A helical minibinder against the methyltransferase RsmD

A surface that mixes basic and nonpolar groups sets a binder two tasks: to cover the hydrocarbon closely, and to avoid burying charges without partners. Such a site lay on the 16S rRNA (guanine(966)-N(2))-methyltransferase RsmD of a Dadabacteria bacterium, spanning helix, strand and loop. All structures and binding effects described here were computed, and none was measured.

The target sequence, possibly a single domain, was: MRILTGQSKGKKLKVPRGKSLRPTASRIKKSIFDILGPEVVGTRVLDLFSGSGNLGIEALSLGAAFCVFVEKNPGTAGIIAQNLRSLGYTERSRILNFDFRKALSMLSAENCGFDVVFVDPPYELYEKTEPDELARDIRSVVGEKGVMVIEHPSRNVINSEGLDVRTKKYGGTSVSFLRRLD

The starting 94-residue minibinder was: MKKKLLKEIKKNIKLVKKMVKEAKKEYKKTGDKKFKKLYKDFKDLEKLMKKQYKYIKKDKDLGFLDEYEQIIKDMISFFKLLTKRHNKALKALQ

In silico complex, binder last:
Amino acid sequence: MRILTGQSKGKKLKVPRGKSLRPTASRIKKSIFDILGPEVVGTRVLDLFSGSGNLGIEALSLGAAFCVFVEKNPGTAGIIAQNLRSLGYTERSRILNFDFRKALSMLSAENCGFDVVFVDPPYELYEKTEPDELARDIRSVVGEKGVMVIEHPSRNVINSEGLDVRTKKYGGTSVSFLRRLD
Amino acid sequence: MKKKLLKEIKKNIKLVKKMVKEAKKEYKKTGDKKFKKLYKDFKDLEKLMKKQYKYIKKDKDLGFLDEYEQIIKDMISFFKLLTKRHNKALKALQ
Repeated sequence: MRILTGQSKGKKLKVPRGKSLRPTASRIKKSIFDILGPEVVGTRVLDLFSGSGNLGIEALSLGAAFCVFVEKNPGTAGIIAQNLRSLGYTERSRILNFDFRKALSMLSAENCGFDVVFVDPPYELYEKTEPDELARDIRSVVGEKGVMVIEHPSRNVINSEGLDVRTKKYGGTSVSFLRRLD
Repeated sequence: MKKKLLKEIKKNIKLVKKMVKEAKKEYKKTGDKKFKKLYKDFKDLEKLMKKQYKYIKKDKDLGFLDEYEQIIKDMISFFKLLTKRHNKALKALQ
């Protein structure tokens, strides 16, 4: 898994054991950051289902000011720490070793607002939770002009009341960009 | 430094275990769903702290100590948040 753009372009990320790189993930990551473009510069980013830190680290490489990484697995959180240290991003990052709901509860209690929120859960979560339900849970930590970037199965439709939703389809996978109306 | 961090984690695991028992006791006494949720959240936090203790204890490379310290500080901060919620729920019973 490699950083596609920015200051750390071409550098390799350490990944958790038993996980494989998927070509579709790299294509989708490229498309996400092509769409976000310069909006990433100077932003506060939340990577809510971080894994190896793929999305959040890409944002840091492109000039995001700060990234919070949420990862419930202690071993995987350690891999994020290794990647951040090797790339020199440790001081522009925070790792929360919690499941996403506990992390959101903590961040909301701290009155944290994020400009970009990446939401790329394991697809097993969507067997029990609709993407628009998940988006409602996350709104408390999204700044007034923030964007949620949700990766989900194309079969799931996001119809979140009070949000502007733009969806890009990549076969069986879609990415929806959700912003507050007004 | 690792030894100090591991001692701090172990101390907090003991404190979290106490709050697991207190939240369970209050749920059994009152039936109040706030205490059911607090019990679950304290129990989950106990498990996370124990897992992190295990990983830090096995890690022979102390180069990531600052990162582990920050992860643990955030777990302790969450414990304090849950404790405030527990105390608020107790006060509401009065």

The binder faced the site with its second and third helices and the loop between them. Each variant was built on, and compared with, the best design so far, called the incumbent. Mutations came in groups, so no single one could be given the credit or blame. Residues belong to the binder unless assigned to the target.

1. With F35→L + Q52→M + F64→I installed, the design was predicted to prove a far superior binder. In the loop, F64 had rested against target Q82 and R85, whereas I64 lay against target G78, A81 and Q82. A compact, branched side chain may have suited the shallow surface left by glycine and alanine. On the second helix, M52 traded a hydrogen bond to target N97 for packing against target P74 and N97. Position 35 had no stable contact in either form. This variant became the incumbent.

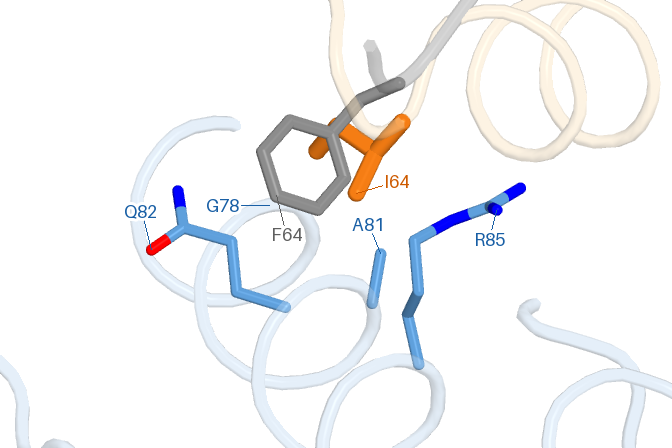
F64→I beside target G78, A81, Q82 and R85, with the old side chain gray, the new one orange and target residues blue. Here and below, any dashes link polar atoms that lie close in one sampled model; a bond that most other predictions lack is treated as absent in the text.

2. With D41→I + I64→V + L81→V in place, the binder appeared in the model to underperform the incumbent badly. I41 forfeited the salt bridge to target K102. Each valine was one carbon smaller than its predecessor: V64 no longer reached target G78, and V81, on the third helix, lost target A109. Reach probably mattered as well as nonpolar character.

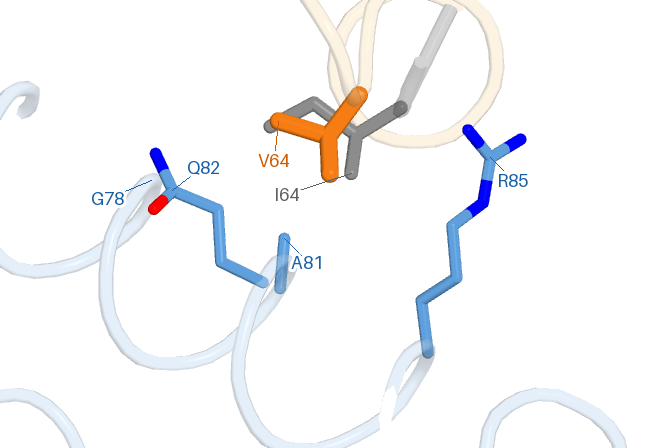
I64→V beside target G78, A81, Q82 and R85.

3. The E67→D + F78→V + R85→K variant showed much poorer predicted binding. E67 had formed a salt bridge with target R85 and a hydrogen bond with target T90, F78 had lain against target F98, K102 and M106, and the binder's own R85 had hydrogen-bonded to target S105. Shortening all these third-helix side chains may have removed too much support, but the variant could not be placed reliably, so its contacts remained unknown.

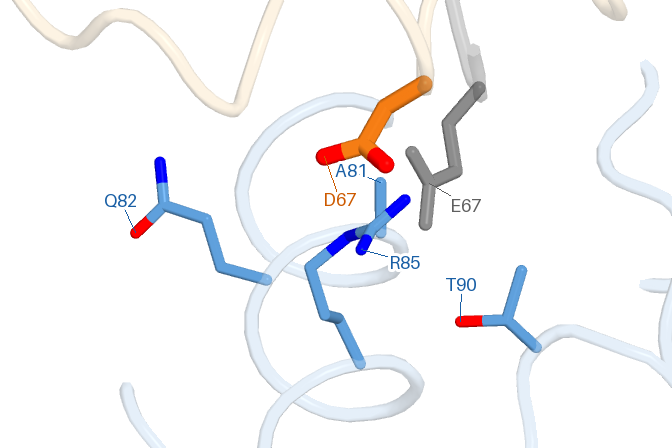
E67→D, with the variant laid onto the incumbent's pose, beside target A81, Q82, R85 and T90.

4. Once D44→N + G63→A + I64→K were installed, the design was expected to be a far inferior binder. Neutral N44 lost the hold that aspartate had on target K102. K64 gave up target G78 and brought a positive charge near target R85, plausibly a further cost. A63 preserved the backbone hydrogen bond to that arginine.

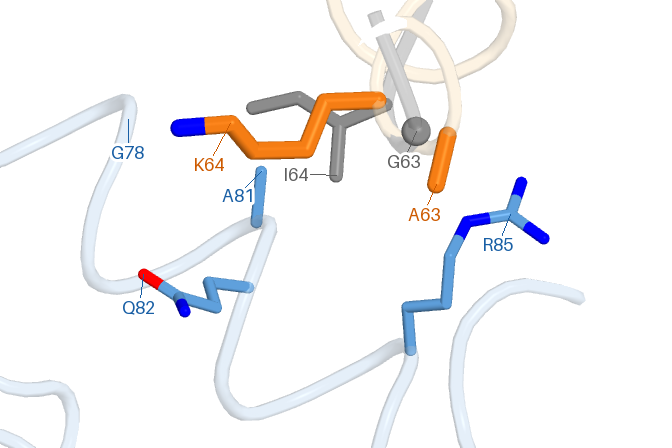
I64→K and G63→A beside target G78, A81, Q82 and R85.

5. Carrying Q70→H + D74→I + F78→Y, the binder was predicted to fall far short of the incumbent. I74 lay against target R94, L96 and F98 but could not replace the salt bridge to R94, which may have left that charge poorly compensated. Y78 kept target F98 and M106 but lost K102, and H70 only brushed target S93 and R94. Farther along the helix, the contacts with target S105 and A109 disappeared.

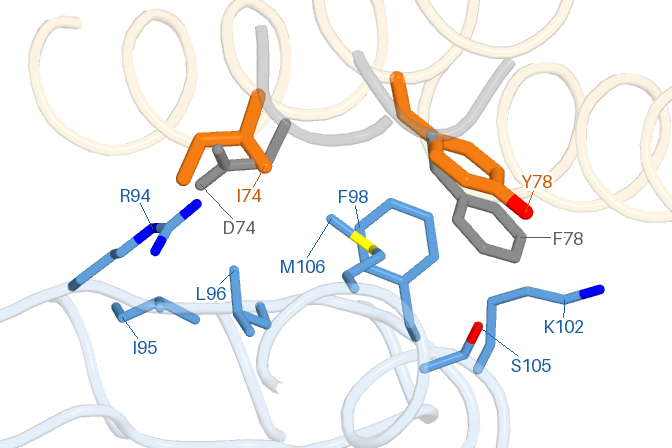
D74→I and F78→Y beside target R94, L96, F98, K102 and M106.

6. The D41→E + D44→F + I71→V variant showed much weaker computed binding. Both aspartates had paired with target K102, and I71 had rested on target I95. Replacing an acid with an aromatic ring while trimming a nonpolar contact offered a plausible explanation, although the modelled complex was too uncertain to test it.

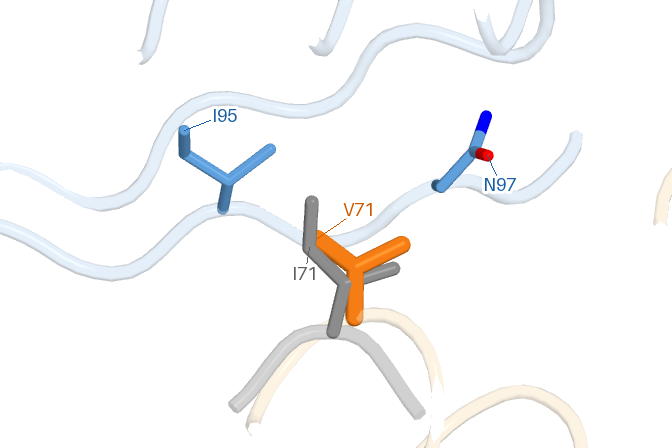
I71→V beside target I95 and N97.

7. With D44→E + K51→Y + I64→N installed, the design was predicted to be a much poorer binder. E44 retained the salt bridge to target K102, and Y51 settled against target P74, which lysine had only grazed. N64, however, left target G78, A81 and Q82 for target R85, making a backbone hydrogen bond to it as G63 lost its own. Uncovering that shallow patch was a likely cost.

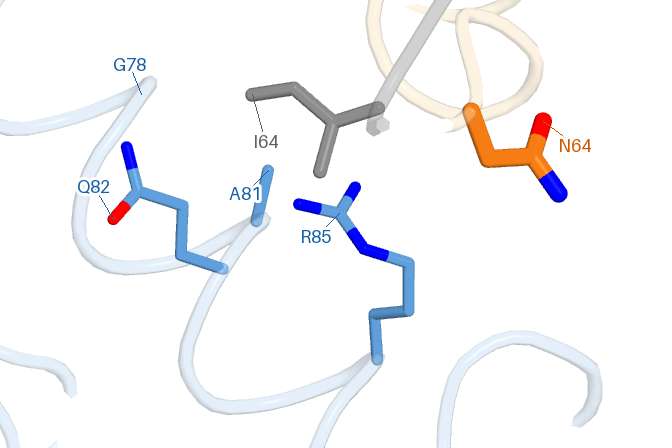
I64→N beside target G78, A81, Q82 and R85.

8. With K51→F + E67→N + Q70→Y in place, the modelled binder trailed the incumbent by a wide margin. N67 still touched target A81 but lost the salt bridge to target R85 and the hydrogen bond to target T90, while I64 slipped off target G78. F51 gained contact with target P74, and position 70 found no lasting partner. The new ring contact apparently could not offset the losses.

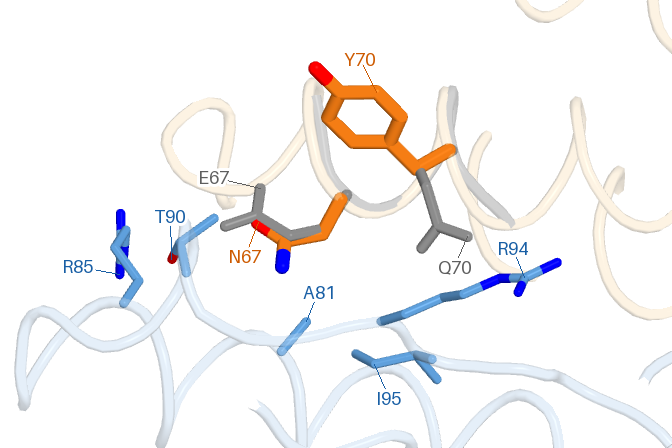
E67→N and Q70→Y beside target A81, R85, T90, R94 and I95.

9. The L45→I + Y55→W + I71→L variant showed markedly poorer predicted binding. W55 covered target P74 and G75 as tyrosine had, L71 kept target I95, and I45 moved closer to target F98. E67 did lose its hold on target T90, but the contacts hardly explained so large a decline.

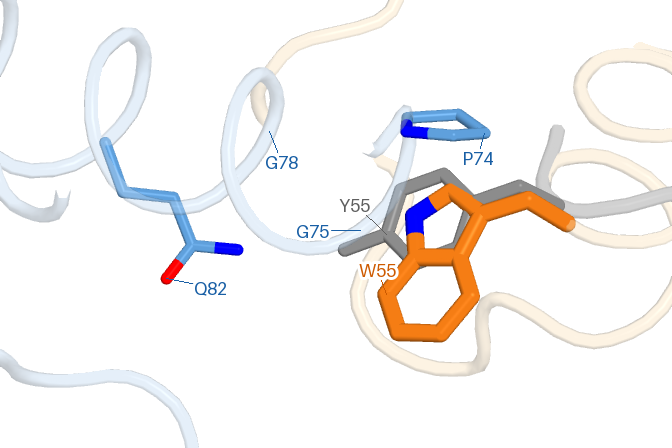
Y55→W beside target P74, G75, G78 and Q82.

10. Given Y55→R + G63→A + L81→Y, the design was expected to prove an inferior binder. R55 kept target G75 but lost P74, perhaps because a flexible cation covers proline less well than an aromatic face does. A63 retained the backbone bond to target R85, and Y81 still reached target A109. Elsewhere, I64 lost target G78 and binder R85 lost target S105.

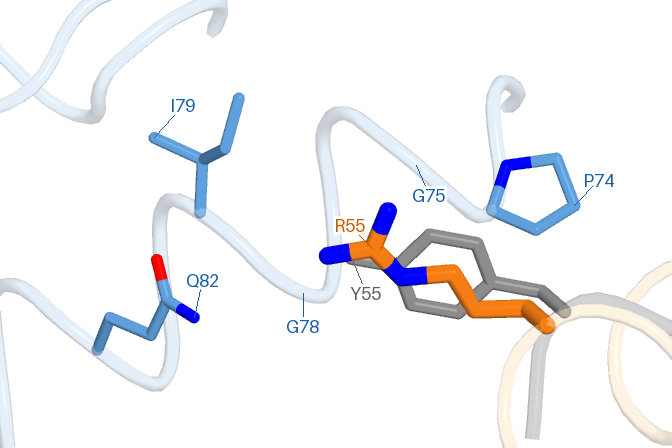
Y55→R beside target P74, G75, G78, I79 and Q82.

11. With L48→Y + E67→D + R85→M in place, the binder was predicted to underperform the incumbent severely. Y48 exchanged contact with target N97 for a hydrogen bond to the backbone of target D99, while M85 could not maintain the bond to target S105. D67 kept the salt bridge to target R85 but no longer reached target T90, and the loop lost contacts with target G78, A81 and R85. Conserving the charge without the length may have been insufficient.

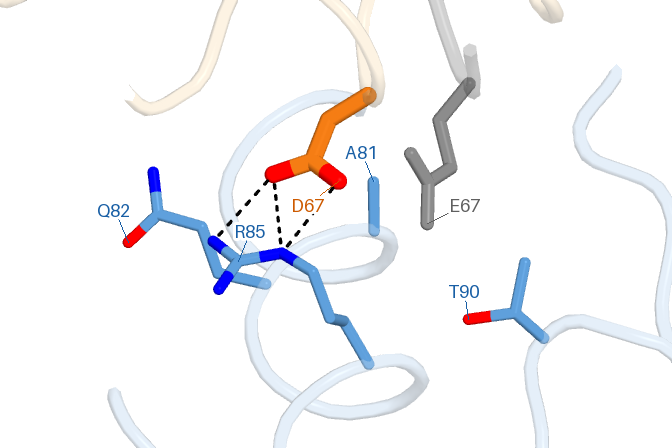
E67→D beside target A81, Q82, R85 and T90.

12. The L45→I + M52→Q + I71→M variant showed better predicted binding. M71 retained target I95 and also reached target A77, suggesting that a flexible, unbranched chain could span strand and helix. The restored Q52 regained its hydrogen bond to target N97 while keeping methionine's contacts with target P74 and N97. I45 had no persistent partner. F78 gained target S105, although E67 lost its hydrogen bond to target T90. This variant became the incumbent.

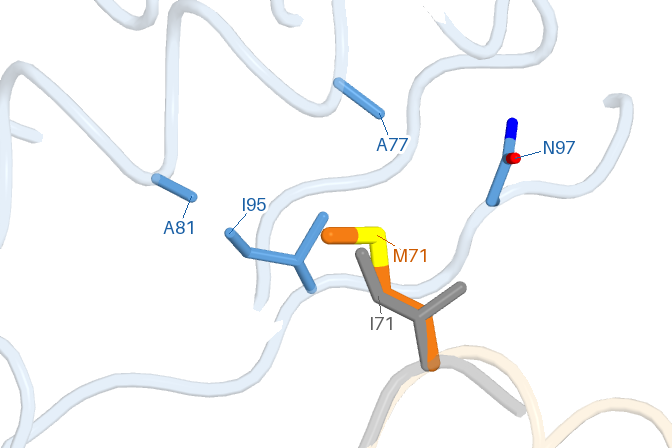
I71→M beside target A77, A81, I95 and N97.

13. With D41→Q + K51→L + D66→I installed, the design was computed to be an inferior binder. Q41 merely skimmed target K102, where aspartate had formed a salt bridge. L51 gained contact with target P74, and position 66 remained at the fringe of target R85. The lost ion pair was the most evident liability, even with D44 still present.

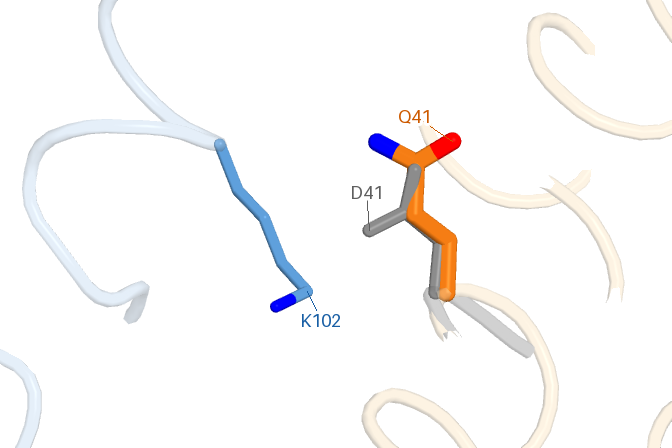
D41→Q beside target K102.

14. Bearing D41→A + D44→A + F78→M, the binder appeared in the prediction to lag far behind the incumbent. Neither alanine could pair with target K102, and M78 kept target F98 and M106 while losing K102 and S105. The lysine was thus stripped of both its counter-charges and its aromatic neighbour, which probably accounted for much of the decline.

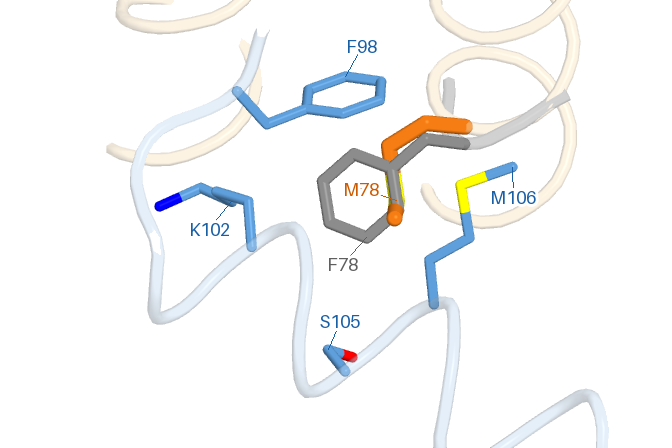
F78→M beside target F98, K102, S105 and M106.

15. The I64→Y + E67→K + L81→N variant showed far poorer predicted binding. K67 found hydrogen bonds to target S93 and the backbone of target T90, but replaced the acidic partner of target R85 with a like charge. Y64 lost target G78 and N81 lost target A109, while M71 and F78 also shed contacts. The new hydrogen bonds apparently did not repay these losses.

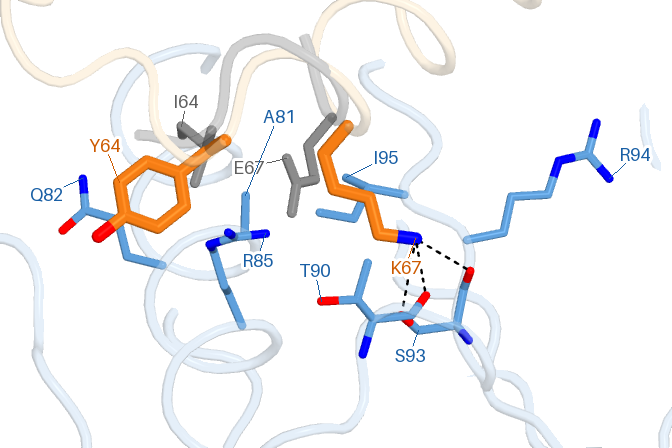
E67→K and I64→Y beside target A81, Q82, R85, T90 and S93.

The best design overall was variant 12, predicted to bind far better than the start and modelled with a confident interface. It retained F35→L + L45→I + F64→I + I71→M, with position 52 returned to glutamine.

Its sequence was: MKKKLLKEIKKNIKLVKKMVKEAKKEYKKTGDKKLKKLYKDFKDIEKLMKKQYKYIKKDKDLGILDEYEQMIKDMISFFKLLTKRHNKALKALQ

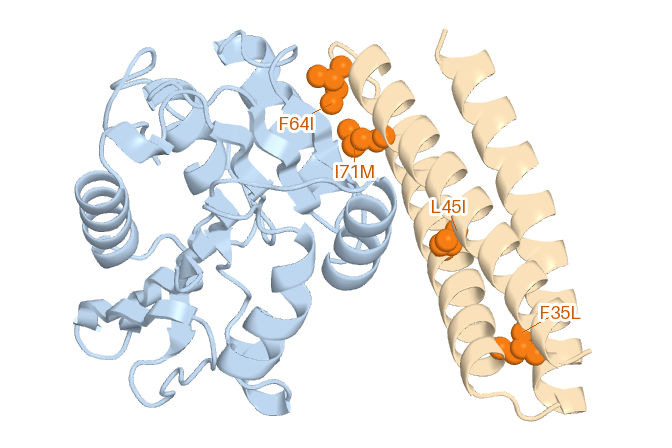
The final complex, with the target pale blue, the binder pale orange and the side chains that differ from the start as orange spheres.

Taken together, the predictions favored acidic partners for the target's basic residues: D41 and D44 for target K102, E67 for target R85, and D74 for target R94. Between these, they favored closely fitted nonpolar side chains: I64 over target G78 and A81, M71 across target A77 and I95, M75 and F78 against target F98, Y55 over target P74 and G75, and L81 against target A109. Hydrogen bonds from Q52 to target N97, from the G63 backbone to target R85, and from binder R85 to target S105 completed the interface.

With the caution that no mutation was tested alone, the predictions argued against neutralizing or reversing the acids, shortening E67 or L81, replacing F78, or exchanging I64 for a smaller, polar or aromatic residue. Extra nonpolar contact from position 51 never rescued a variant. The favored designs extended their packing while keeping target K102, R85 and R94 paired with acids.